Q: The target is a NUDIX domain-containing protein.

Target sequence: MADQSVDDIGSSDTASRANAHAQASVRGLIEDDGRYLVLKHDMPSGPIWGVPGGRATVGENPRAAVAREVFEETRLEVDVGDPLEAFSYTWAGGEKGVVSVIFECTCVGGDLDIEANTDSSEPITAARWLEPDAVDDVPMEGALRRLIRNR

Starting minibinder: SEPPLNKEEIEKYAEEILEIILEESGGELEPKKDKILNLIINYMAKKGMTKKKAEAYIKNIKKNPEDFLMKFMIMLEILEEEEQ

Predicted complex (target, then binder):
């Protein structure tokens, strides 16, 4: 009787993973001339300003995912550099969560245009190039605020 | 363009959105359901949502309700920290 089937191994790991594994998200902190791009996310629990990003797809290089999400949300072309920060959120009693990594990005092309996201469940309704000393002007995650302030 | 939804119409759509949030959270958000409902109602009223826009909004939520809940929860946590 074969006890070493793929289903056997997957079953044990799946039970552990179904409730303990976090989703992966990547974001880009885009710099241009000493300022950093932040986007207003307009949801019922918001508005909250953050940096562009989203989930990496399975098998996608994280830096490629940052570039893709940035282009989709802002039409900007960026060089994606080093990871700057990682943090996580959990919910559902700690059974669900996300790990987010923010990458340093430099704008190398494109013209800022957020209009492509107007008909989503998380509309982006404004964009701002924020100086580090202006981070208290808008609501944002504390970790992101500290990251920008210390730039 | 279409007229903005009246109060009763907003409440109906907001309850539909709340139901999605409660289901996707596995019931964890039930203690906050009244707060969440008010957030949705105020959001829709402030946006001046029409029937067409409300239906499109819900359609987009239903395309990926887990993703919507994840982002909703992250932002709700930030909002609640700011209220301190």
């Amino acid at each position: 009787m074969a006890d070493q089937s793929v289903d056997d191994i997957g079953s044990s790991d799946t039970a552990s993973r179904a409730n303990a594994h976090a989703q992966a998200s990547v974001r880009g902190l885009i710099e241009d001339d000493g300022r950093y791009l932040v986007l207003k996310h307009d949801m019922p629990s918001g508005p909250i300003w953050g940096v562009p990003g989203g989930r990496a797809t399975v098998g996608e290089n994280p830096r490629a995912a940052v570039a893709r999400e940035v282009f989709e949300e802002t039409r900007l072309e960026v060089d994606v550099g080093d990871p700057l920060e990682a943090f996580s959120y959990t919910w559902a009693g700690g059974e669900k969560g996300v790990v987010s990594v923010i990458f340093e990005c430099t704008c190398v092309g494109g013209d800022l245009d957020i209009e492509a996201n107007t008909d989503s469940s998380e509309p982006i309704t404004a964009a701002r190039w924020l100086e580090p000393d202006a981070v208290d002007d808008v609501p944002m995650e504390g970790a992101l605020r500290r990251l920008i302030r210390n730039r | 363009s279409e007229p903005p939804l009246n109060k009763e119409e907003i409440e109906k759509y907001a309850e539909e959105i709340l139901e999605i949030i409660l289901e996707e959270s596995g019931g964890e958000l039930e203690p906050k359901k009244d707060k969440i409902l008010n957030l949705i109602i105020n959001y829709m009223a402030k946006k001046g949502m029409t029937k067409k826009k409300a239906e499109a909004y819900i359609k987009n939520i239903k395309k990926n309700p887990e993703d919507f809940l994840m982002k909703f929860m992250i932002m709700l946590e930030i909002l609640e920290e700011e209220e301190q």

All structures and effects here are predicted, not measured.

Would p.Tyr57Phe + p.Lys71Glu hurt the binder's grip?

A: Binder Tyr57, in helix 3, hydrogen-bonds to target Ser121's backbone, and Lys71, in helix 4, forms a salt bridge with target Glu122. Predicted binding holds steady, so the starting design remains the parent. Phe57 now meets target Pro44 and Glu71 hydrogen-bonds to target His41, perhaps offsetting the lost links.

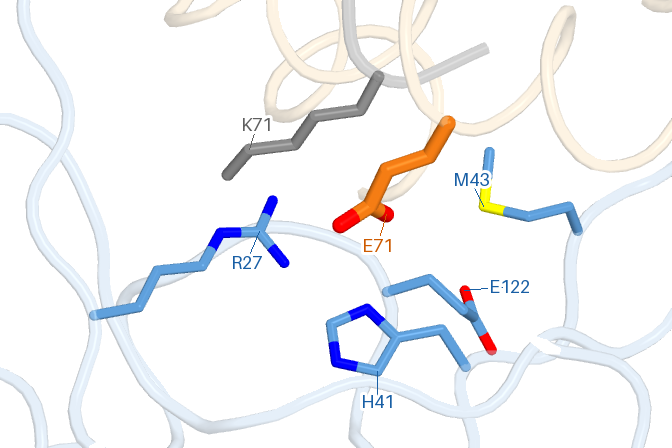
p.Lys71Glu, with the old side chain gray, the new orange, and target residues including His41, Met43 and Glu122 blue. Each close-up shows one of several predicted models, with close polar atoms joined by dashes; a bond that most other predictions lack is treated as absent in the text.

Q: Which binds more tightly, p.Leu39Ala + p.Tyr57Asn or the parent?

A: Binder Leu39, in helix 2, grazes target Pro44, while Tyr57 rests on target Ser121. The predictions look equivalent, and the parent stays. Ala39 meets target Ser45, and Asn57 only brushes target Pro123, suggesting that the tyrosine's hydrogen bond is dispensable.

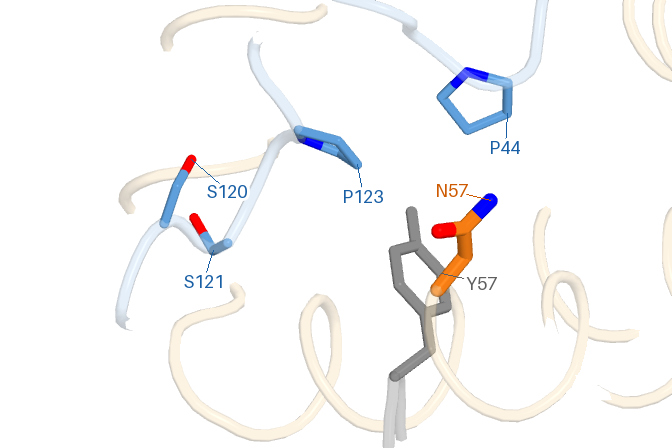
p.Tyr57Asn near target Pro44, Ser121 and Pro123.

Q: Is p.Leu39Ile stronger or weaker than the parent?

A: The binder's leucine only skims target Pro44. The variant is predicted to be weaker. Ile39 presses against that proline, but binder Ile40 loses it, and binder Tyr43 and Tyr57 lose hydrogen bonds to the target backbone. Branching nearer the helix backbone may unsettle the neighbors.

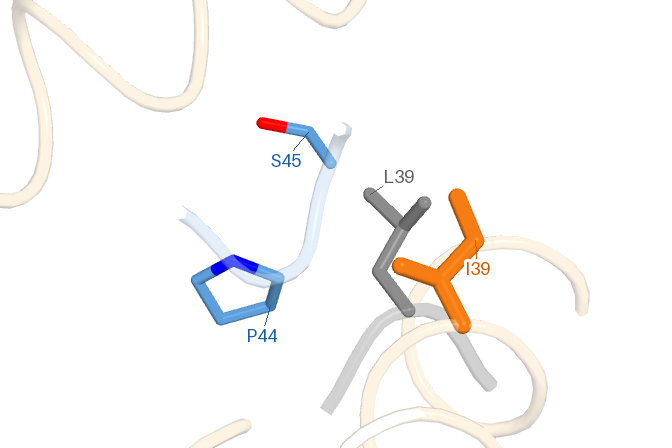
p.Leu39Ile beside target Pro44 and Ser45.

Q: Does p.Lys47Gln + p.Met75Trp push affinity up or down?

A: Binder Lys47, in helix 2, pairs with target Asp42; Met75, in helix 4, lies against target His41, Met43, Ser45 and Ile48. Predicted affinity goes down. Neutral Gln47 gives up the salt bridge, and Trp75 sits over target Ser45 and Gly46, perhaps too bulky for methionine's place. Either change could be responsible.

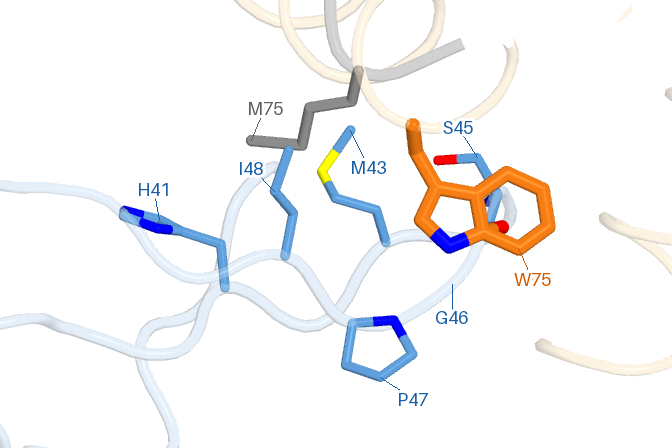
p.Met75Trp among target His41, Met43, Ser45, Gly46 and Ile48.

Q: Could p.Lys47Asn + p.Phe72Ser boost binding?

A: Binder Lys47 bridges to target Asp42, and Phe72, in helix 4, covers target Pro44 and Ser45. Predicted binding falls sharply. No reliable bound arrangement emerges, so new contacts are unknown. Losing a charge pair and an aromatic surface together may be too much.

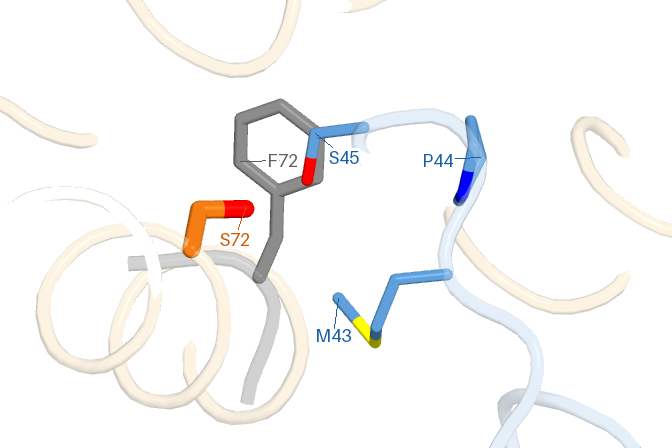
p.Phe72Ser with target Met43, Pro44 and Ser45.

Q: Would p.Leu39Tyr + p.Tyr57Phe loosen the grip?

A: Binder Leu39 lightly touches target Pro44, and Tyr57 hydrogen-bonds to target Ser121. Yes, binding is predicted to weaken. Tyr39 reaches target Ser45 and Phe57 contacts target Pro44 and Ser121, while binder Tyr43 and Asn60 lose hydrogen bonds. Since Phe57 also appears in a neutral variant, the bulky Tyr39 is the likelier cause.

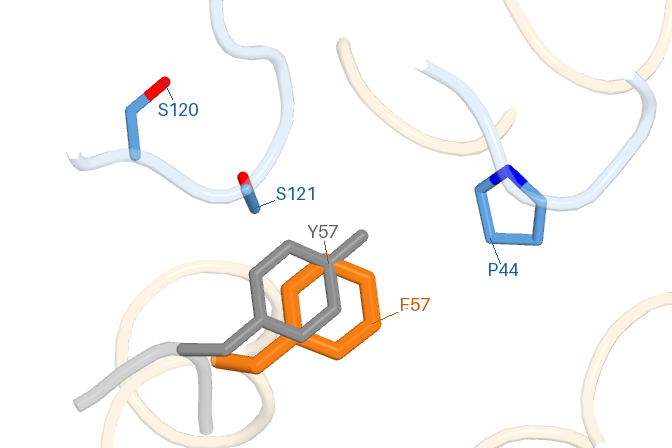
p.Tyr57Phe near target Pro44, Ser120 and Ser121.

Q: Between p.Met75Leu + p.Ile78Val and the parent, which holds tighter?

A: In helix 4, binder Met75 contacts target His41, Met43, Ser45 and Ile48, and Ile78 contacts target Ile48 and Glu141. The parent is predicted to hold tighter. Leu75 keeps only target Ser45 and Ile48, and Val78 has no lasting contact. Valine may be too short, though its effect isn't isolated.

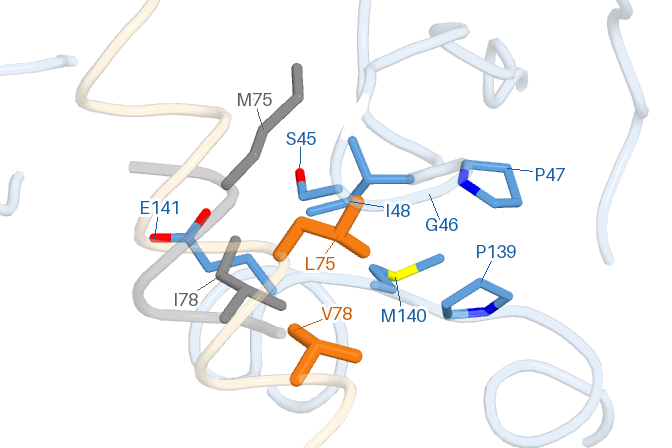
p.Met75Leu + p.Ile78Val with target Ser45, Ile48 and Glu141.

Q: Does p.Tyr43Val make a stronger or weaker binder?

A: Binder Tyr43, in helix 2, lies across target Asp42, Met43 and Pro44 and hydrogen-bonds to Asp42's backbone. The prediction is far weaker, with no dependable placement on the target. Valine has neither the ring nor the hydroxyl, which suggests this tyrosine is an anchor.

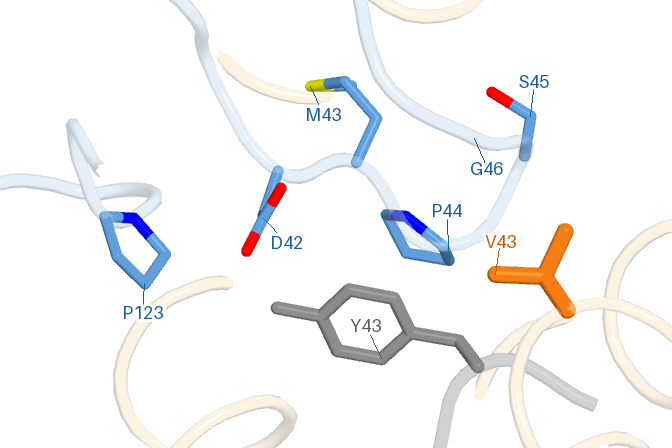
p.Tyr43Val with target Asp42, Met43 and Pro44.

Q: Could p.Asp67Ser + p.Leu79Lys raise affinity?

A: In helix 4, binder Asp67 sits near target Glu122, also negative, and Leu79 grazes target Ser45. Yes, predicted affinity rises greatly, and this becomes the parent. Ser67 and the backbone of binder Phe68 hydrogen-bond to target Glu122, and Lys79 to target Ser45's backbone. Relieving charge repulsion plausibly helps, but both changes may contribute.

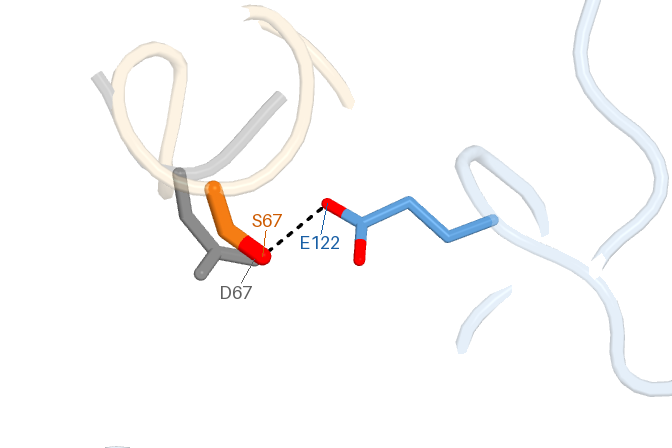
p.Asp67Ser beside target Glu122, with the old binder laid onto the new pose.

Q: Would p.Ile61Val + p.Lys63Asn hurt binding?

A: In helix 3, binder Ile61 rests on target Ser121, and Lys63 brushes target Arg55. No, predicted binding improves, and both changes carry forward. Val61 keeps its contact, Asn63 makes a backbone hydrogen bond with target Arg55, and binder Tyr57 and Glu66 regain bonds to target Ser121 and Gln23. Removing a positive charge near the arginine may ease the approach.

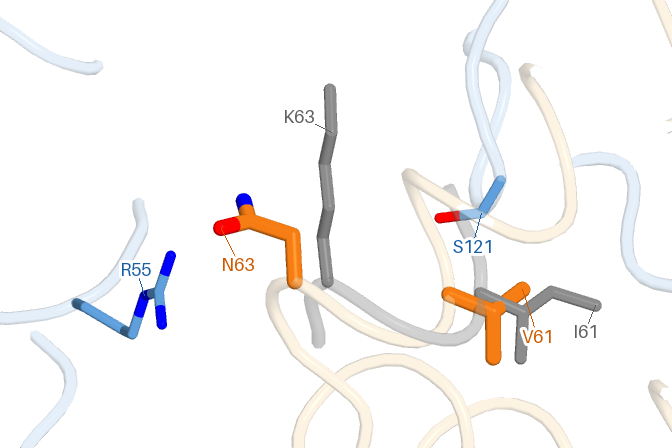
p.Ile61Val + p.Lys63Asn with target Arg55 and Ser121.

Q: How does p.Asn60His + p.Glu81Trp compare with this parent?

A: Binder Asn60, in helix 3, touches target Ser121; Glu81, in helix 4, has no stable target contact. The parent is predicted to bind far more tightly. His60 spreads across target Ser121, Glu122 and Pro123, while Trp81 remains unengaged. Binder Tyr57 loses its hydrogen bond and Val61 its packing, so histidine may crowd them, but the contacts don't explain so large a drop.

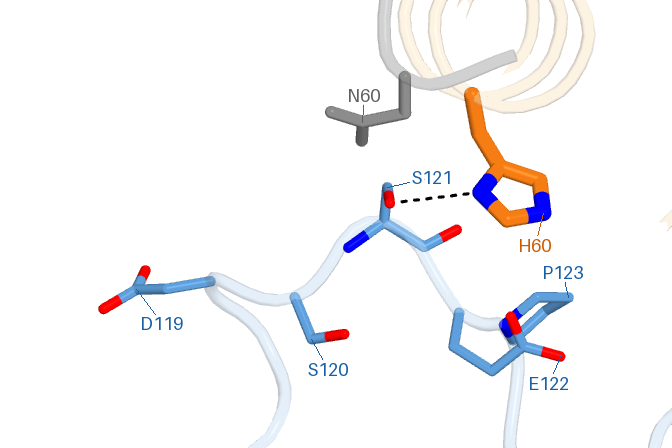
p.Asn60His against target Ser121, Glu122 and Pro123.

Q: Is p.Glu77Leu + p.Lys79Ser stronger or weaker?

A: In helix 4, binder Glu77 has no regular target partner, and Lys79 hydrogen-bonds to target Ser45's backbone. The variant is predicted to be far weaker. Neither new residue engages the target consistently. The missing bond may matter, as may replacing a charge with an oily side chain, but the contacts leave the size of the loss unexplained.

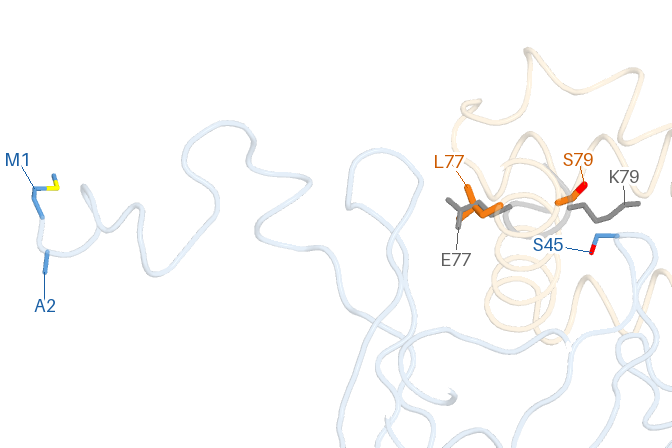
p.Glu77Leu + p.Lys79Ser with target Met1, Ala2 and Ser45.

Q: Which way does p.Ile40Phe move affinity?

A: Binder Ile40, in helix 2, now only skims target Pro44. Predicted affinity moves neither way, so the parent stays. Phe40 settles against the proline while binder Val61 loses target Ser121, possibly an even trade.

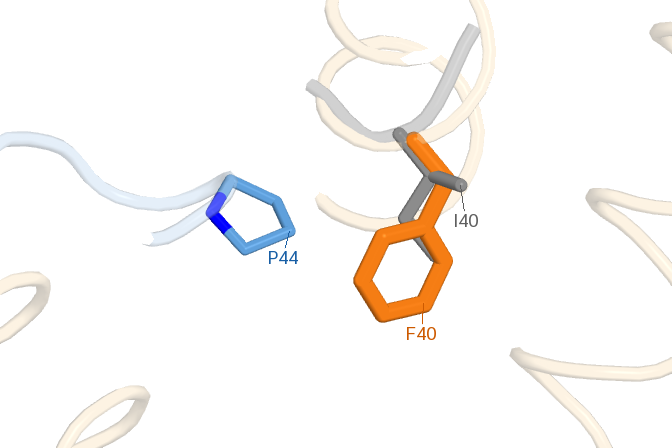
p.Ile40Phe beside target Pro44.

Q: Could p.Ser25Phe + p.Tyr43Ile strengthen binding?

A: Binder Ser25, in helix 1, grazes target Trp91 and Ala92, while Tyr43 spans target Asp42 to Pro44. No, predicted binding drops steeply, leaving no trustworthy complex to inspect. As with valine at 43, losing the tyrosine could suffice, although Phe25 may add to the damage.

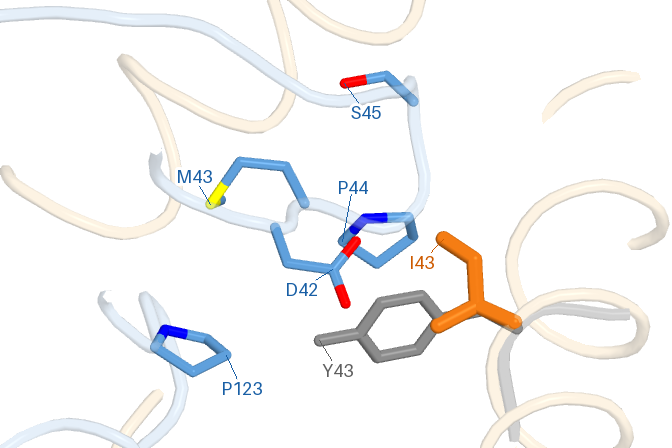
p.Tyr43Ile near target Asp42, Met43 and Pro44, with the variant laid onto the earlier design's pose.

Q: Would p.Leu69Arg weaken the grip?

A: Binder Leu69, in helix 4, leans on target Trp91. Yes, the predicted weakening is large. Arg69 still touches the tryptophan, but the binder shifts, its Glu24 losing target Lys96 and its Glu28 losing target Ala92. A long, charged side chain probably suits this hydrophobic patch poorly.

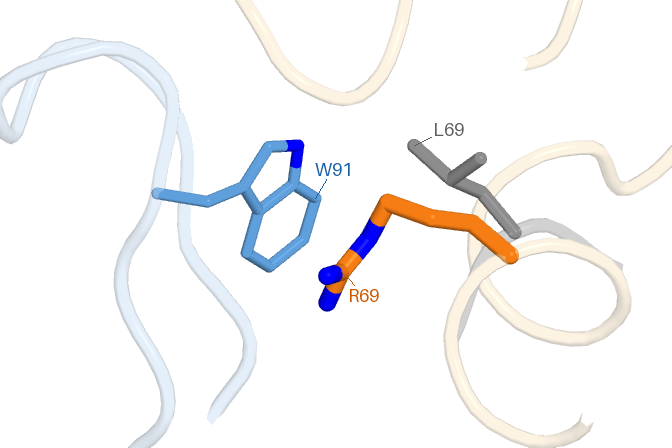
p.Leu69Arg against target Trp91.

Q: Which binds more tightly, p.Met75Ala or the parent?

A: Binder Met75 now contacts target Ser45 through Ile48, plus Pro139. The variant is predicted to bind more tightly and becomes the parent. Ala75 keeps target Ser45, Gly46 and Ile48; binder Leu76 gains target Ser45 and Ile78 gains target Met140, although Lys79 loses its hydrogen bond. A small side chain may let helix 4 settle closer than methionine, leucine or tryptophan allows.

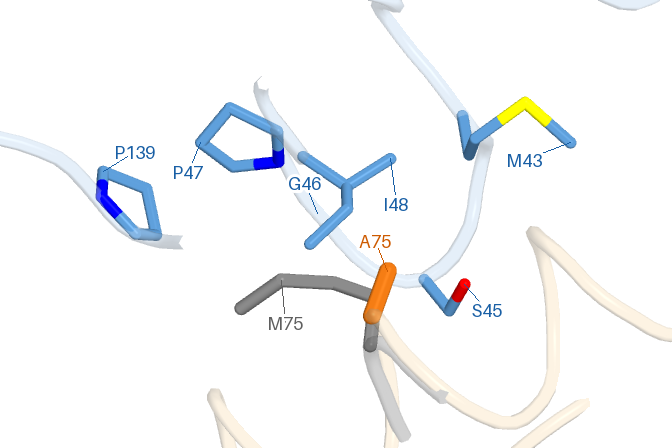
p.Met75Ala among target Ser45, Gly46, Ile48 and Pro139.

Q: Is p.Met73Leu + p.Lys79Gln stronger or weaker than that?

A: In helix 4, binder Met73 rests on target Trp91, and Lys79 now just brushes target Ser45. Predicted binding is about on par, and the parent stays. Leu73 contacts target Tyr89 and Trp91, apparently preserving the hydrophobic fit. Gln79 remains marginal, and with the lysine's bond already gone there may be little to lose.

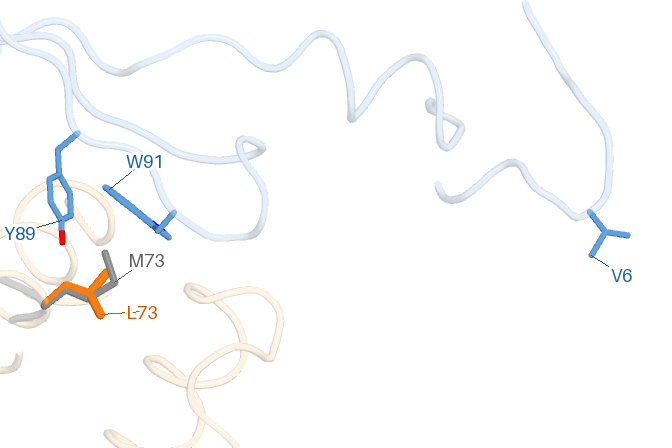
p.Met73Leu near target Tyr89 and Trp91.

Q: Does p.Glu28Arg + p.Asn64His send affinity up or down?

A: Both positions lie in binder loops. Glu28 touches target Trp91 and hydrogen-bonds to the backbone of target Ala92 and Gly93; Asn64 bonds to target Gln23 and touches Arg55. Predicted affinity goes down. Arg28 merely touches target Ala92, while His64 bonds to target Arg55 instead of Gln23. Arginine cannot accept hydrogen bonds from backbone amides as glutamate does, which may explain part of the loss.

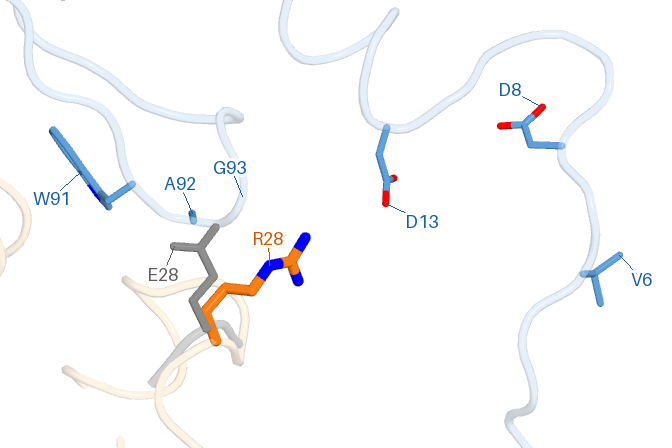
p.Glu28Arg near target Trp91, Ala92 and Gly93.

Q: Could p.Asn64Trp + p.Phe72Asn boost binding?

A: Binder Asn64 contacts target Gln23 and Arg55, and Phe72 covers target Pro44 and Ser45. No, binding is expected to fall. Trp64 keeps both partners and adds target Ser25 and Gly54. Asn72 hydrogen-bonds to target Ser45 but leaves Pro44. As with serine at 72, losing the ring may be costly, though neither variant isolates it.

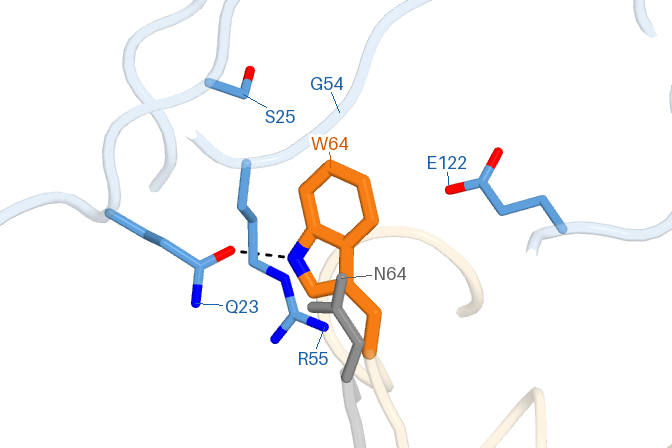
p.Asn64Trp among target Gln23, Ser25, Gly54 and Arg55.

Q: Which design is best overall?

A: The one carrying p.Ile61Val + p.Lys63Asn + p.Asp67Ser + p.Met75Ala + p.Leu79Lys. It is predicted to bind far better than the start, with a confidently modelled interface.

Its sequence: SEPPLNKEEIEKYAEEILEIILEESGGELEPKKDKILNLIINYMAKKGMTKKKAEAYIKNVKNNPESFLMKFMIALEIKEEEEQ

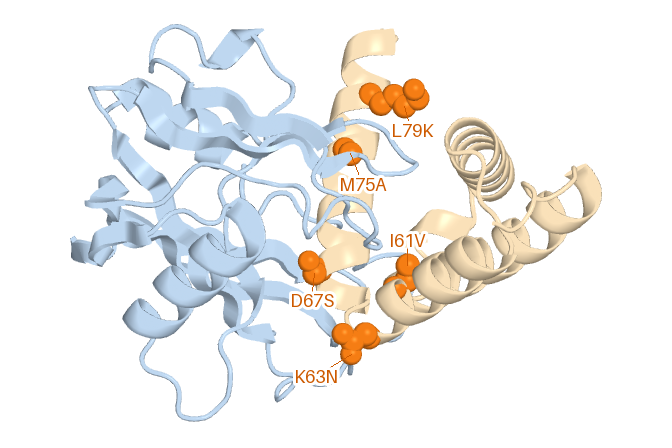
The whole final complex, with the target pale blue, the binder pale orange, and side chains that differ from the start as orange spheres.

Q: What does this target want from a binder?

A: The predictions favor aromatic cover for the target's Asp42 to Ser45 stretch: tyrosine at binder position 43 and probably phenylalanine at 72, with Lys47 supplying a salt bridge. Around target Tyr89 and Trp91 they favor hydrophobic binder residues, namely Leu69, Met70 and methionine or leucine at 73, with Glu28 accepting hydrogen bonds from the nearby target backbone.

They also favor a small residue at binder position 75, with Ile78 retained. Paired changes point to neutral polar residues at 67 and 63, facing target Glu122 and Arg55, while 79 takes lysine or glutamine once Ala75 is present.

They argue against like charges across the interface, branched aliphatic residues at 43, arginine at 69, and isoleucine or probably tyrosine at 39. Extra bulk tends not to help predicted binding when its new contacts come at the neighbors' expense.